User: The target is an NAD(P)H-dependent oxidoreductase from Actinomycetes, possibly just one domain of it, and the binder is a nanobody.

Target sequence: MTHVHVVYAHPSEQGFTREVLGAFLSGLDEAGLTYTLSDLYAMDFRSELTRAEYERESGHRTDVPVPEDIAAEHAKLAAADVWVFLYPVWWADCPARLKGWFDRVWTVGFAYKPAGVCVARKALVLCTAGYSIADLEASGATRR

Starting nanobody: EVQLVESGGGLVQAGGSLRLSCVASGIGANLNYMAWYRQPPGNERDWVATIVYNYPTYADSVKGRFTVSRDNAKNTLYLQMNSLEPEDTATYYCWDFLNGIWGQGTLVTVSS

The two are predicted to dock like this:
């Protein structure tokens, strides 16, 4: 059975991005797929890499445990066949909290070297925007 | 290459206990990203427990009854199974999800 992990990053409990999440999860249920969810704002997920986390990374210290919250994310990612990232586009990019999730989760010994550590799976990005393509093109945001 | 060998399975009465072992060997073997799965007769593999470094998690059906632990000096992962029920009858597998390696499995049979 296919299992999906969804990483969701939006601060509001209402609005279009939240509705997209609801519809997506309902679609998984209807397809008979299981899922787990990391709702980064509901989790109050800490987005800033600490000095200790940086030193673990720069020293390639896979013998030093990752923080508990990162270990939980690793377990959810590893259990999934498909990773889904669902977020609003802010300033032509993802929210800072999602960027911080990548900074803290993409660790040595899990996501990259030593060899044989990274497990590549299928990934899907679902993002929402508050501007039409015409609005963005008029501003020049999409042409550069 | 990494290899995993499970042991400790067998026949036990309902209410009893067993401890399963999973020994890891080979270049690159470590126990930082491990899981236990089980396959009941005629069914798909079901997740039982995961341990990342020192942080175990458990399926609801086994929470409070099963405990994952490891001995890094022996490169061995353990699954302590208490208060066993007939529904726990399955072949149990350890899985190194970092290297994508499964063990061969060990059969646990719980009689009523």
């Amino acid at each position: 059975m296919t299992h999906v992990h969804v990483v969701y990053a939006h601060p509001s409990e209402q609005g279009f991005t939240r509705e997209v999440l609801g519809a997506f999860l309902s679609g998984l249920d209807e397809a008979g797929l299981t899922y787990t969810l990391s709702d980064l704002y509901a989790m109050d997920f800490r987005s800033e890499l600490t000095r200790a986390e940086y030193e673990r990374e720069s020293g390639h210290r896979t013998d030093v445990p990752v923080p508990e919250d990162i270990a939980a994310e690793h377990a959810k990612l590893a259990a999934a066949d498909v990773w889904v990232f669902l977020y609003p586009v802010w300033w032509a990019d993802c929210p800072a909290r999602l960027k911080g999730w990548f900074d803290r989760v993409w660790t040595v010994g899990f996501a990259y070297k030593p060899a044989g550590v990274c497990v590549a799976r299928k990934a899907l990005v679902l993002c929402t925007a508050g501007y039409s393509i015409a609005d963005l093109e008029a501003s020049g945001a999409t042409r550069r | 290459e990494v290899q995993l060998v499970e042991s400790g399975g067998g026949l036990v009465q309902a209410g009893g206990s067993l401890r399963l072992s999973c020994v890891a060997s080979g270049i690159g073997a470590n126990l930082n990203y491990m899981a236990w799965y089980r396959q009941p007769p005629g069914n798909e593999r079901d997740w039982v427990a995961t341990i990342v470094y020192n942080y175990p998690t458990y399926a609801d059906s086994v929470k409070g009854r099963f405990t994952v632990s490891r001995d890094n000096a022996k490169n061995t992962l353990y699954l302590q199974m208490n208060s066993l029920e007939p529904e726990d009858t399955a072949t149990y597998y350890c899985w190194d999800f970092l290297n994508g390696i499964w063990g061969q499995g060990t059969l646990v049979t719980v009689s009523s």

What is the site like?

Advisor: It centers on an alanine-rich helical stretch of the target, from Glu68 to Ala79, that includes His74. Around it lie the target's Arg56 and loops carrying Thr62 to Val66, Gly109, Phe110 and Val117. Numbering runs sequentially along each chain, with no antibody scheme. All structures here are computed, and every effect on binding is a judgment from a predicted interface, not a measurement.

User: The first trial is Y33T, in CDR1. How does it fare?

Advisor: It ranks far worse than the starting design. The binder's Tyr33 hydrogen-bonds to the target's His74 and packs against His74 and Phe110. With threonine there is no reliable placement of the nanobody. Threonine keeps a hydroxyl but probably lacks the reach and ring surface to replace those contacts.

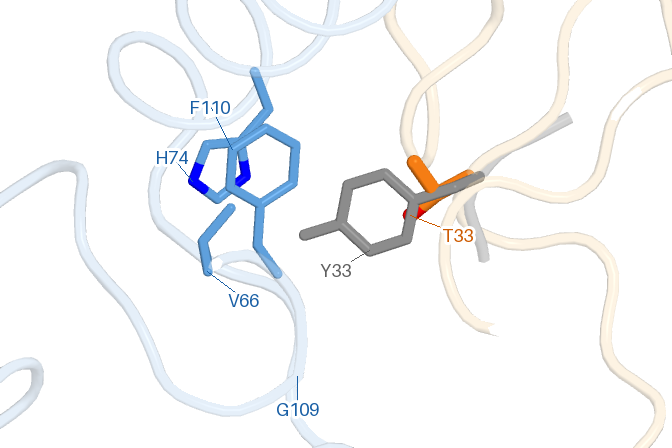
Y33T near the target's His74 and Phe110, with the old side chain gray, the new one orange and target residues blue. These views use one predicted model apiece and draw its polar contacts as dashes; some don't hold up in repeat predictions, and the text doesn't count them.

User: What about L98V, in CDR3?

Advisor: The ranking is about the same. The binder's Leu98 rests on the target's Phe110, and valine keeps that contact while also touching Gly116. The smaller hydrophobic residue seems to do an equivalent job, and the starting design remains the current lead.

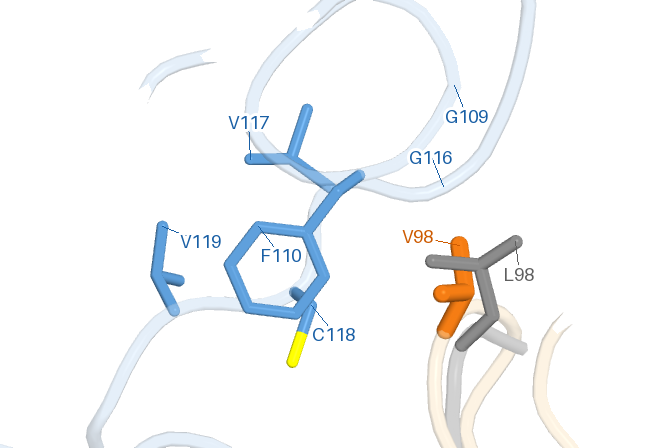
L98V with the target's Phe110, Gly116 and Val117.

User: And N99Y, next door?

Advisor: That is predicted to bind far worse. The binder's Asn99 only grazes the target's Gly116, yet tyrosine leaves the complex without a dependable pose. So slight a contact doesn't explain the loss, though a bulky ring might disturb CDR3.

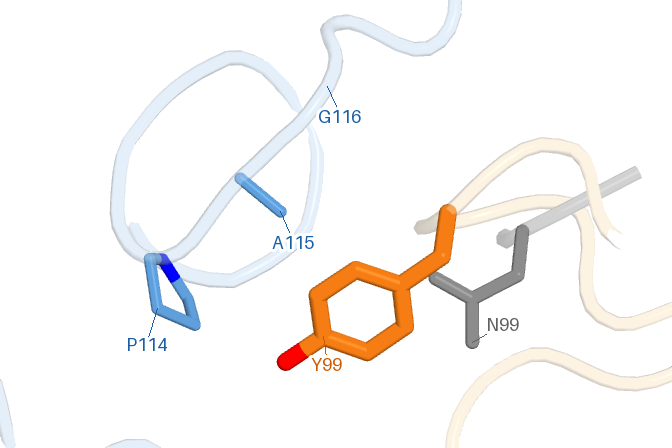
N99Y beside the target's Pro114, Ala115 and Gly116.

User: What does Y33W do?

Advisor: It ranks far worse, and the binding position becomes uncertain. Tryptophan is aromatic, but it is wider than tyrosine and has no hydroxyl for the target's His74. Taken with threonine, this suggests the spot needs tyrosine's particular shape and polar tip.

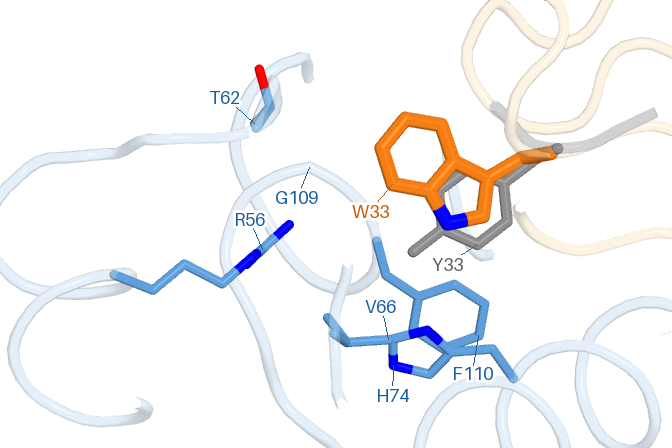
Y33W among the target's Val66, His74 and Phe110.

User: How does V52E, in CDR2, turn out?

Advisor: The mutant is predicted to bind far worse. The binder's Val52 sits against the target's Ala71 and Ala75, and no convincing pose emerges with glutamate. Alanine methyl groups cannot compensate a charge, so burying one there is probably costly.

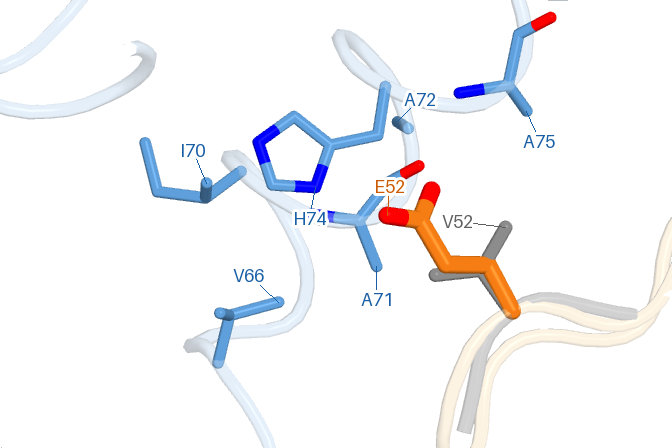
V52E laid onto the earlier design's pose, near the target's Ala71 and Ala75.

User: And Y53V?

Advisor: It ranks far worse. The binder's Tyr53 hydrogen-bonds to the target's Arg56 and the backbone of Thr62, and lies against Pro65 and Val66. Valine's side chain cannot form those bonds, and the nanobody has no settled placement. The starting design may depend on that anchor.

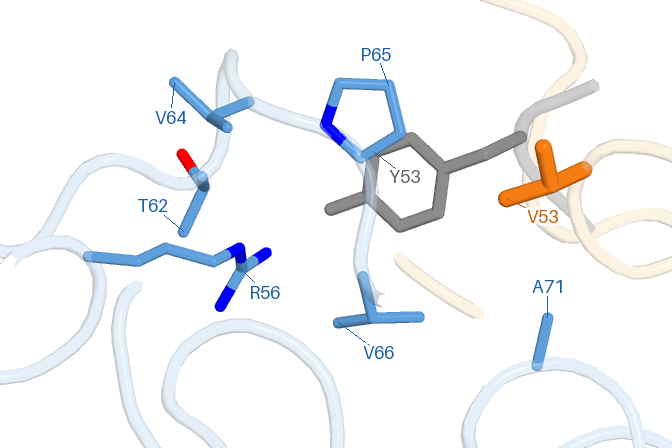
Y53V with the target's Arg56, Thr62, Pro65 and Val66.

User: What happens with Y55K, also in CDR2?

Advisor: Predicted binding is far worse, with no trustworthy pose. The binder's Tyr55 covers the target's Pro67, Glu68 and Ala71. Lysine could in principle pair with Glu68, but a flexible, charged chain seems a poor cover for this largely nonpolar patch.

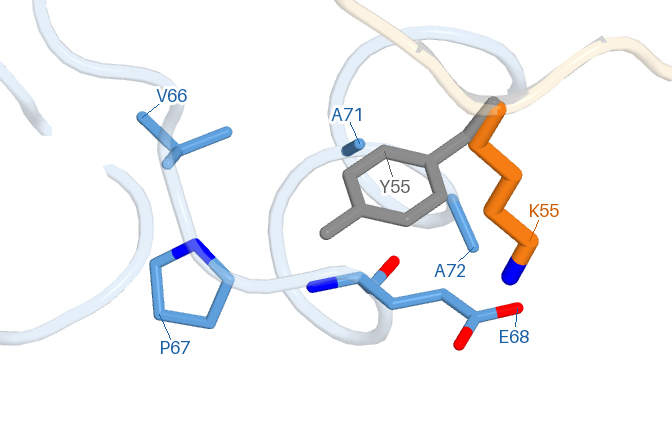
Y55K laid onto the earlier design's pose, beside the target's Pro67, Glu68 and Ala71.

User: How about L98N?

Advisor: This ranks far worse, and the pose is again unreliable. Leucine and valine both pack on the target's Phe110. Asparagine is short and polar, so it may give up that packing without reaching a hydrogen-bond partner.

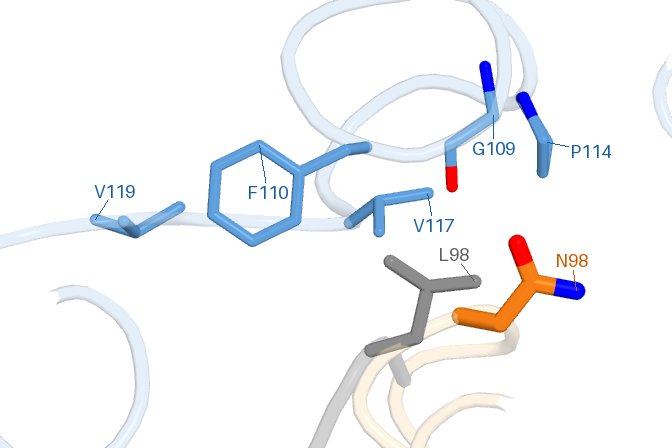
L98N near the target's Gly109 and Phe110.

User: What does Y53L give?

Advisor: A design predicted to bind far worse, with no firm placement. Leucine is longer than valine, but it likewise cannot replace tyrosine's hydrogen bonds to the target's Arg56 and Thr62. The starting design is still the current lead.

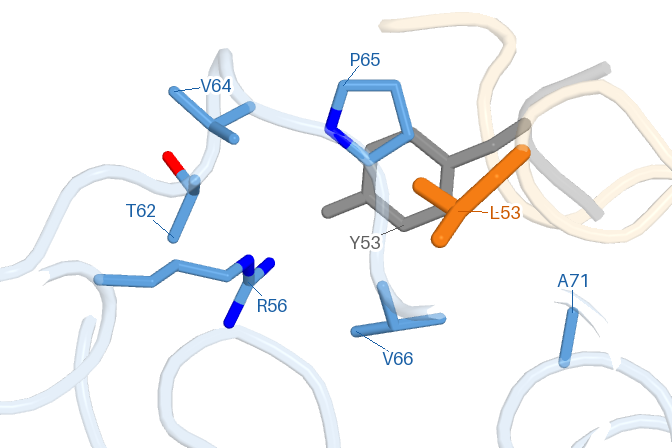
Y53L laid onto the earlier design's pose, with the target's Arg56, Thr62 and Pro65.

User: And L98Q?

Advisor: It ranks better and becomes the current lead. In place of leucine's contact with the target's Phe110, the binder's Gln98 hydrogen-bonds to the backbone of Gly109 and packs against Gly109 and Pro114. The binder's Thr50 also comes to rest on the target's Ala75. Glutamine is one carbon longer than asparagine, which plausibly lets its amide reach the backbone.

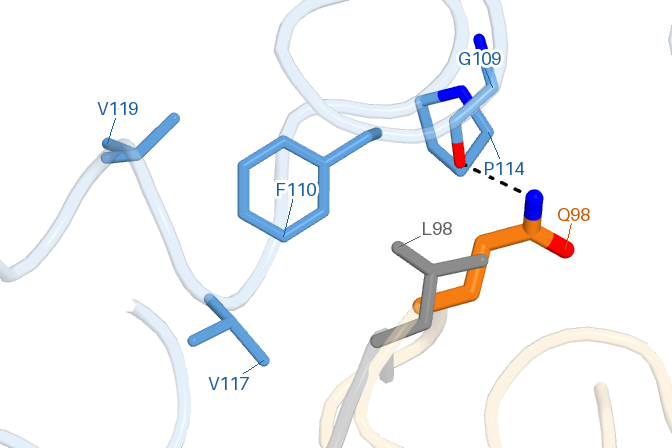
L98Q with the target's Gly109, Phe110 and Pro114.

User: What about T57L, in CDR2?

Advisor: It is predicted to bind better, so the current lead now carries L98Q and T57L. The binder's Thr57 hardly reaches the target's Ala75, whereas leucine packs against both Ala75 and Lys76. A longer nonpolar side chain likely suits the alanine and the hydrocarbon part of the lysine. The binder's Tyr33, Trp47 and Val52 also gain contacts with the target's Gly109, Ala79 and His74, respectively.

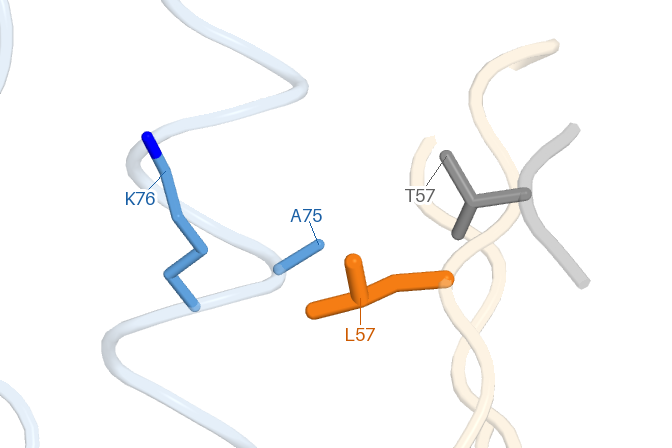
T57L beside the target's Ala75 and Lys76.

User: How does Y55M compare with that?

Advisor: It ranks worse and is dropped. In the current lead, the binder's Tyr55 spans the target's Glu68, Ala71, Ala72 and Ala75. Methionine keeps the others but loses Ala75, perhaps because a narrow chain covers the helix less well than a flat ring.

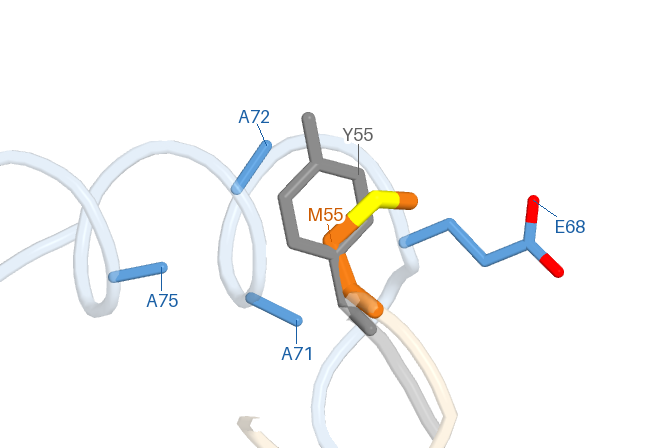
Y55M along the target's Glu68, Ala71, Ala72 and Ala75.

User: And F97Y, in CDR3?

Advisor: This ranks better and joins L98Q and T57L in the current lead. The binder's Phe97 touches the target's Ala78, Phe110 and Cys118, while tyrosine touches Ala78 and Val117. The binder's Tyr33 and Gln98 also stop packing on the target's Gly109. The added hydroxyl forms no hydrogen bond to the target in this pose, so the contacts don't explain the gain.

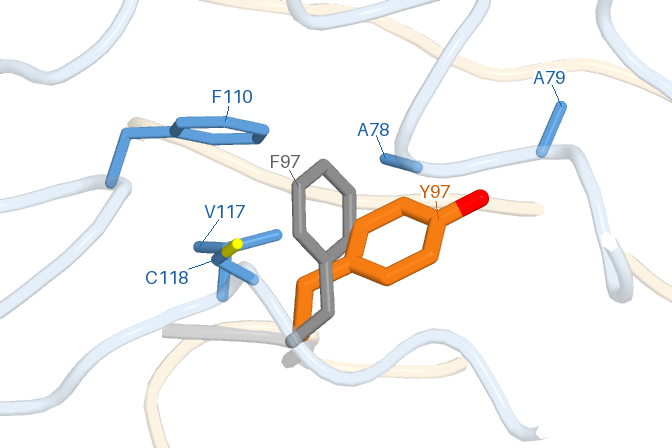
F97Y among the target's Ala78, Phe110, Val117 and Cys118.

User: What does Y53L do on this current lead?

Advisor: Here it ranks about the same, and is not kept. Leucine loses the hydrogen bonds to the target's Arg56 and Thr62 and packs on Pro65 and Ala71. Meanwhile the binder's Trp47 touches the target's His3, and its Tyr97 hydrogen-bonds to the backbone of Ala78. The same mutation ranks far worse on the starting design, so the three retained mutations may together reduce the reliance on Tyr53.

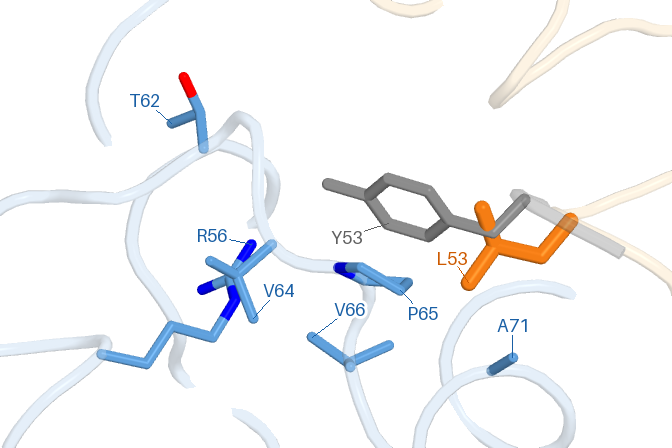
Y53L with the target's Arg56, Thr62, Pro65 and Ala71.

User: And Y53I?

Advisor: Predicted binding is essentially unchanged, so the current lead stands. Of tyrosine's contacts, isoleucine keeps only the packing on the target's Pro65. This supports the idea that the rest of the interface can now hold the pose.

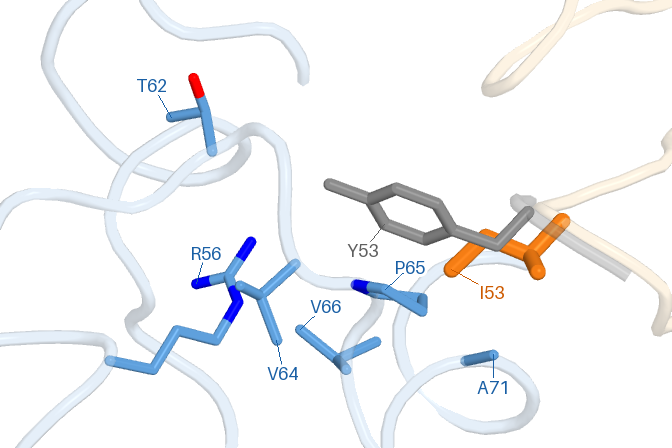
Y53I near the target's Arg56, Thr62, Pro65 and Val66.

User: How does Y55N fare?

Advisor: It ranks about level with the current lead, which stays. Asparagine keeps the target's Ala71 and Ala72, loses Ala75 and hydrogen-bonds to Glu68. The binder's Tyr53 loses its bonds to the target's Arg56 and Thr62 but touches Ala71, and the binder's Tyr97 bonds to the backbone of Ala78. The Glu68 bond, which methionine lacks, may help offset the losses.

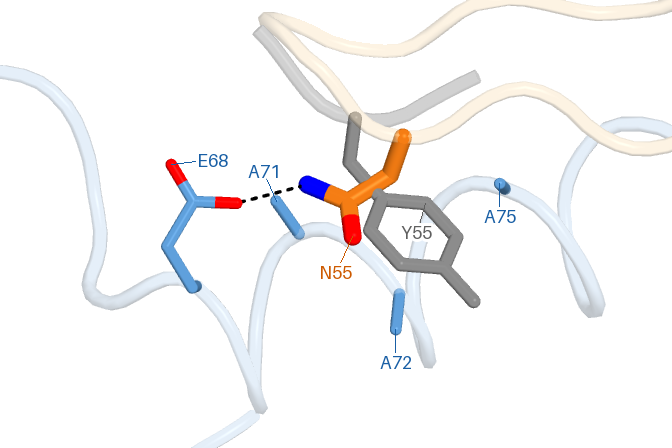
Y55N with the target's Glu68, Ala71, Ala72 and Ala75.

User: What about Y55R?

Advisor: It is predicted to bind far worse. Arginine touches the target's Ala71 and Ala72 but loses Ala75 and forms no salt bridge with Glu68. The binder's Tyr33 gains packing on the target's Gly109 and its Tyr97 bonds to the backbone of Ala78, without rescuing the design. As with lysine, a long positive side chain seems ill suited here.

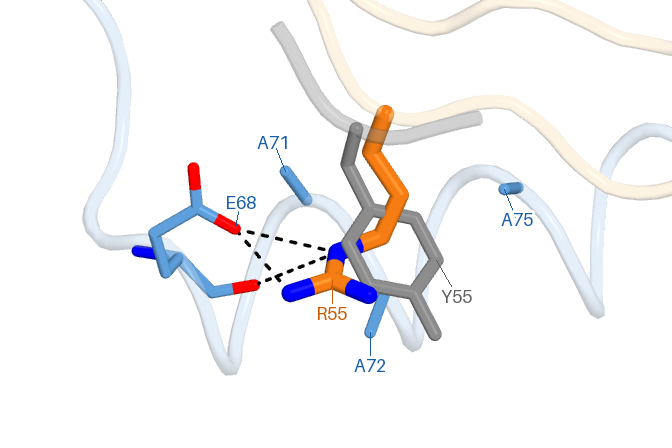
Y55R against the target's Glu68, Ala71, Ala72 and Ala75.

User: Which design comes out best overall?

Advisor: The one with T57L, F97Y and L98Q, which ranks far better than the start and has a confidently predicted interface.

Final nanobody: EVQLVESGGGLVQAGGSLRLSCVASGIGANLNYMAWYRQPPGNERDWVATIVYNYPLYADSVKGRFTVSRDNAKNTLYLQMNSLEPEDTATYYCWDYQNGIWGQGTLVTVSS

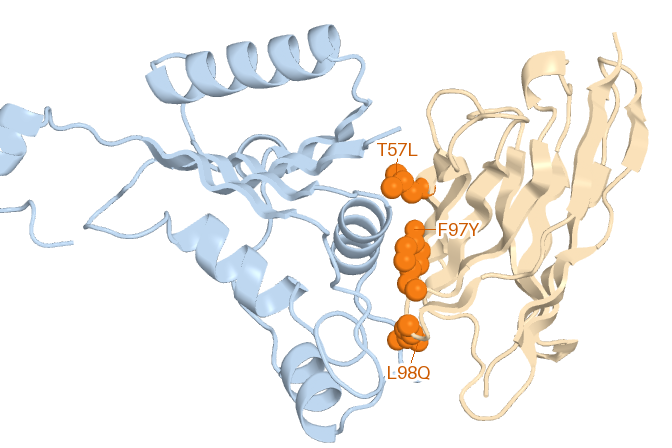
The whole final complex, with the target pale blue, the binder pale orange and the side chains that differ from the start as orange spheres.

User: So what does this target want from a binder?

Advisor: The predictions favor nonpolar cover over its alanine-rich helix, with hydrogen bonds nearby. The binder's Val52, Tyr55 and Leu57 supply that cover, alongside Thr50 and the framework's Trp47, while the framework's Asp46 bonds to the backbone of the target's Met1.

Binder position 33 favors tyrosine, against the target's His74 and Phe110. Position 97 prefers tyrosine to phenylalanine, beside the target's Ala78 and Val117, and position 98 favors glutamine, which reaches the backbone of the target's Gly109. Binder Tyr53 appears essential in the starting design, but leucine or isoleucine is tolerated in the improved one, as is asparagine at 55.

The predictions argue against threonine or tryptophan at binder position 33, asparagine at 98, tyrosine at 99 and methionine at 55. They also disfavor charge over the helix alanines, whether glutamate at 52 or lysine or arginine at 55, even with the target's Glu68 close by.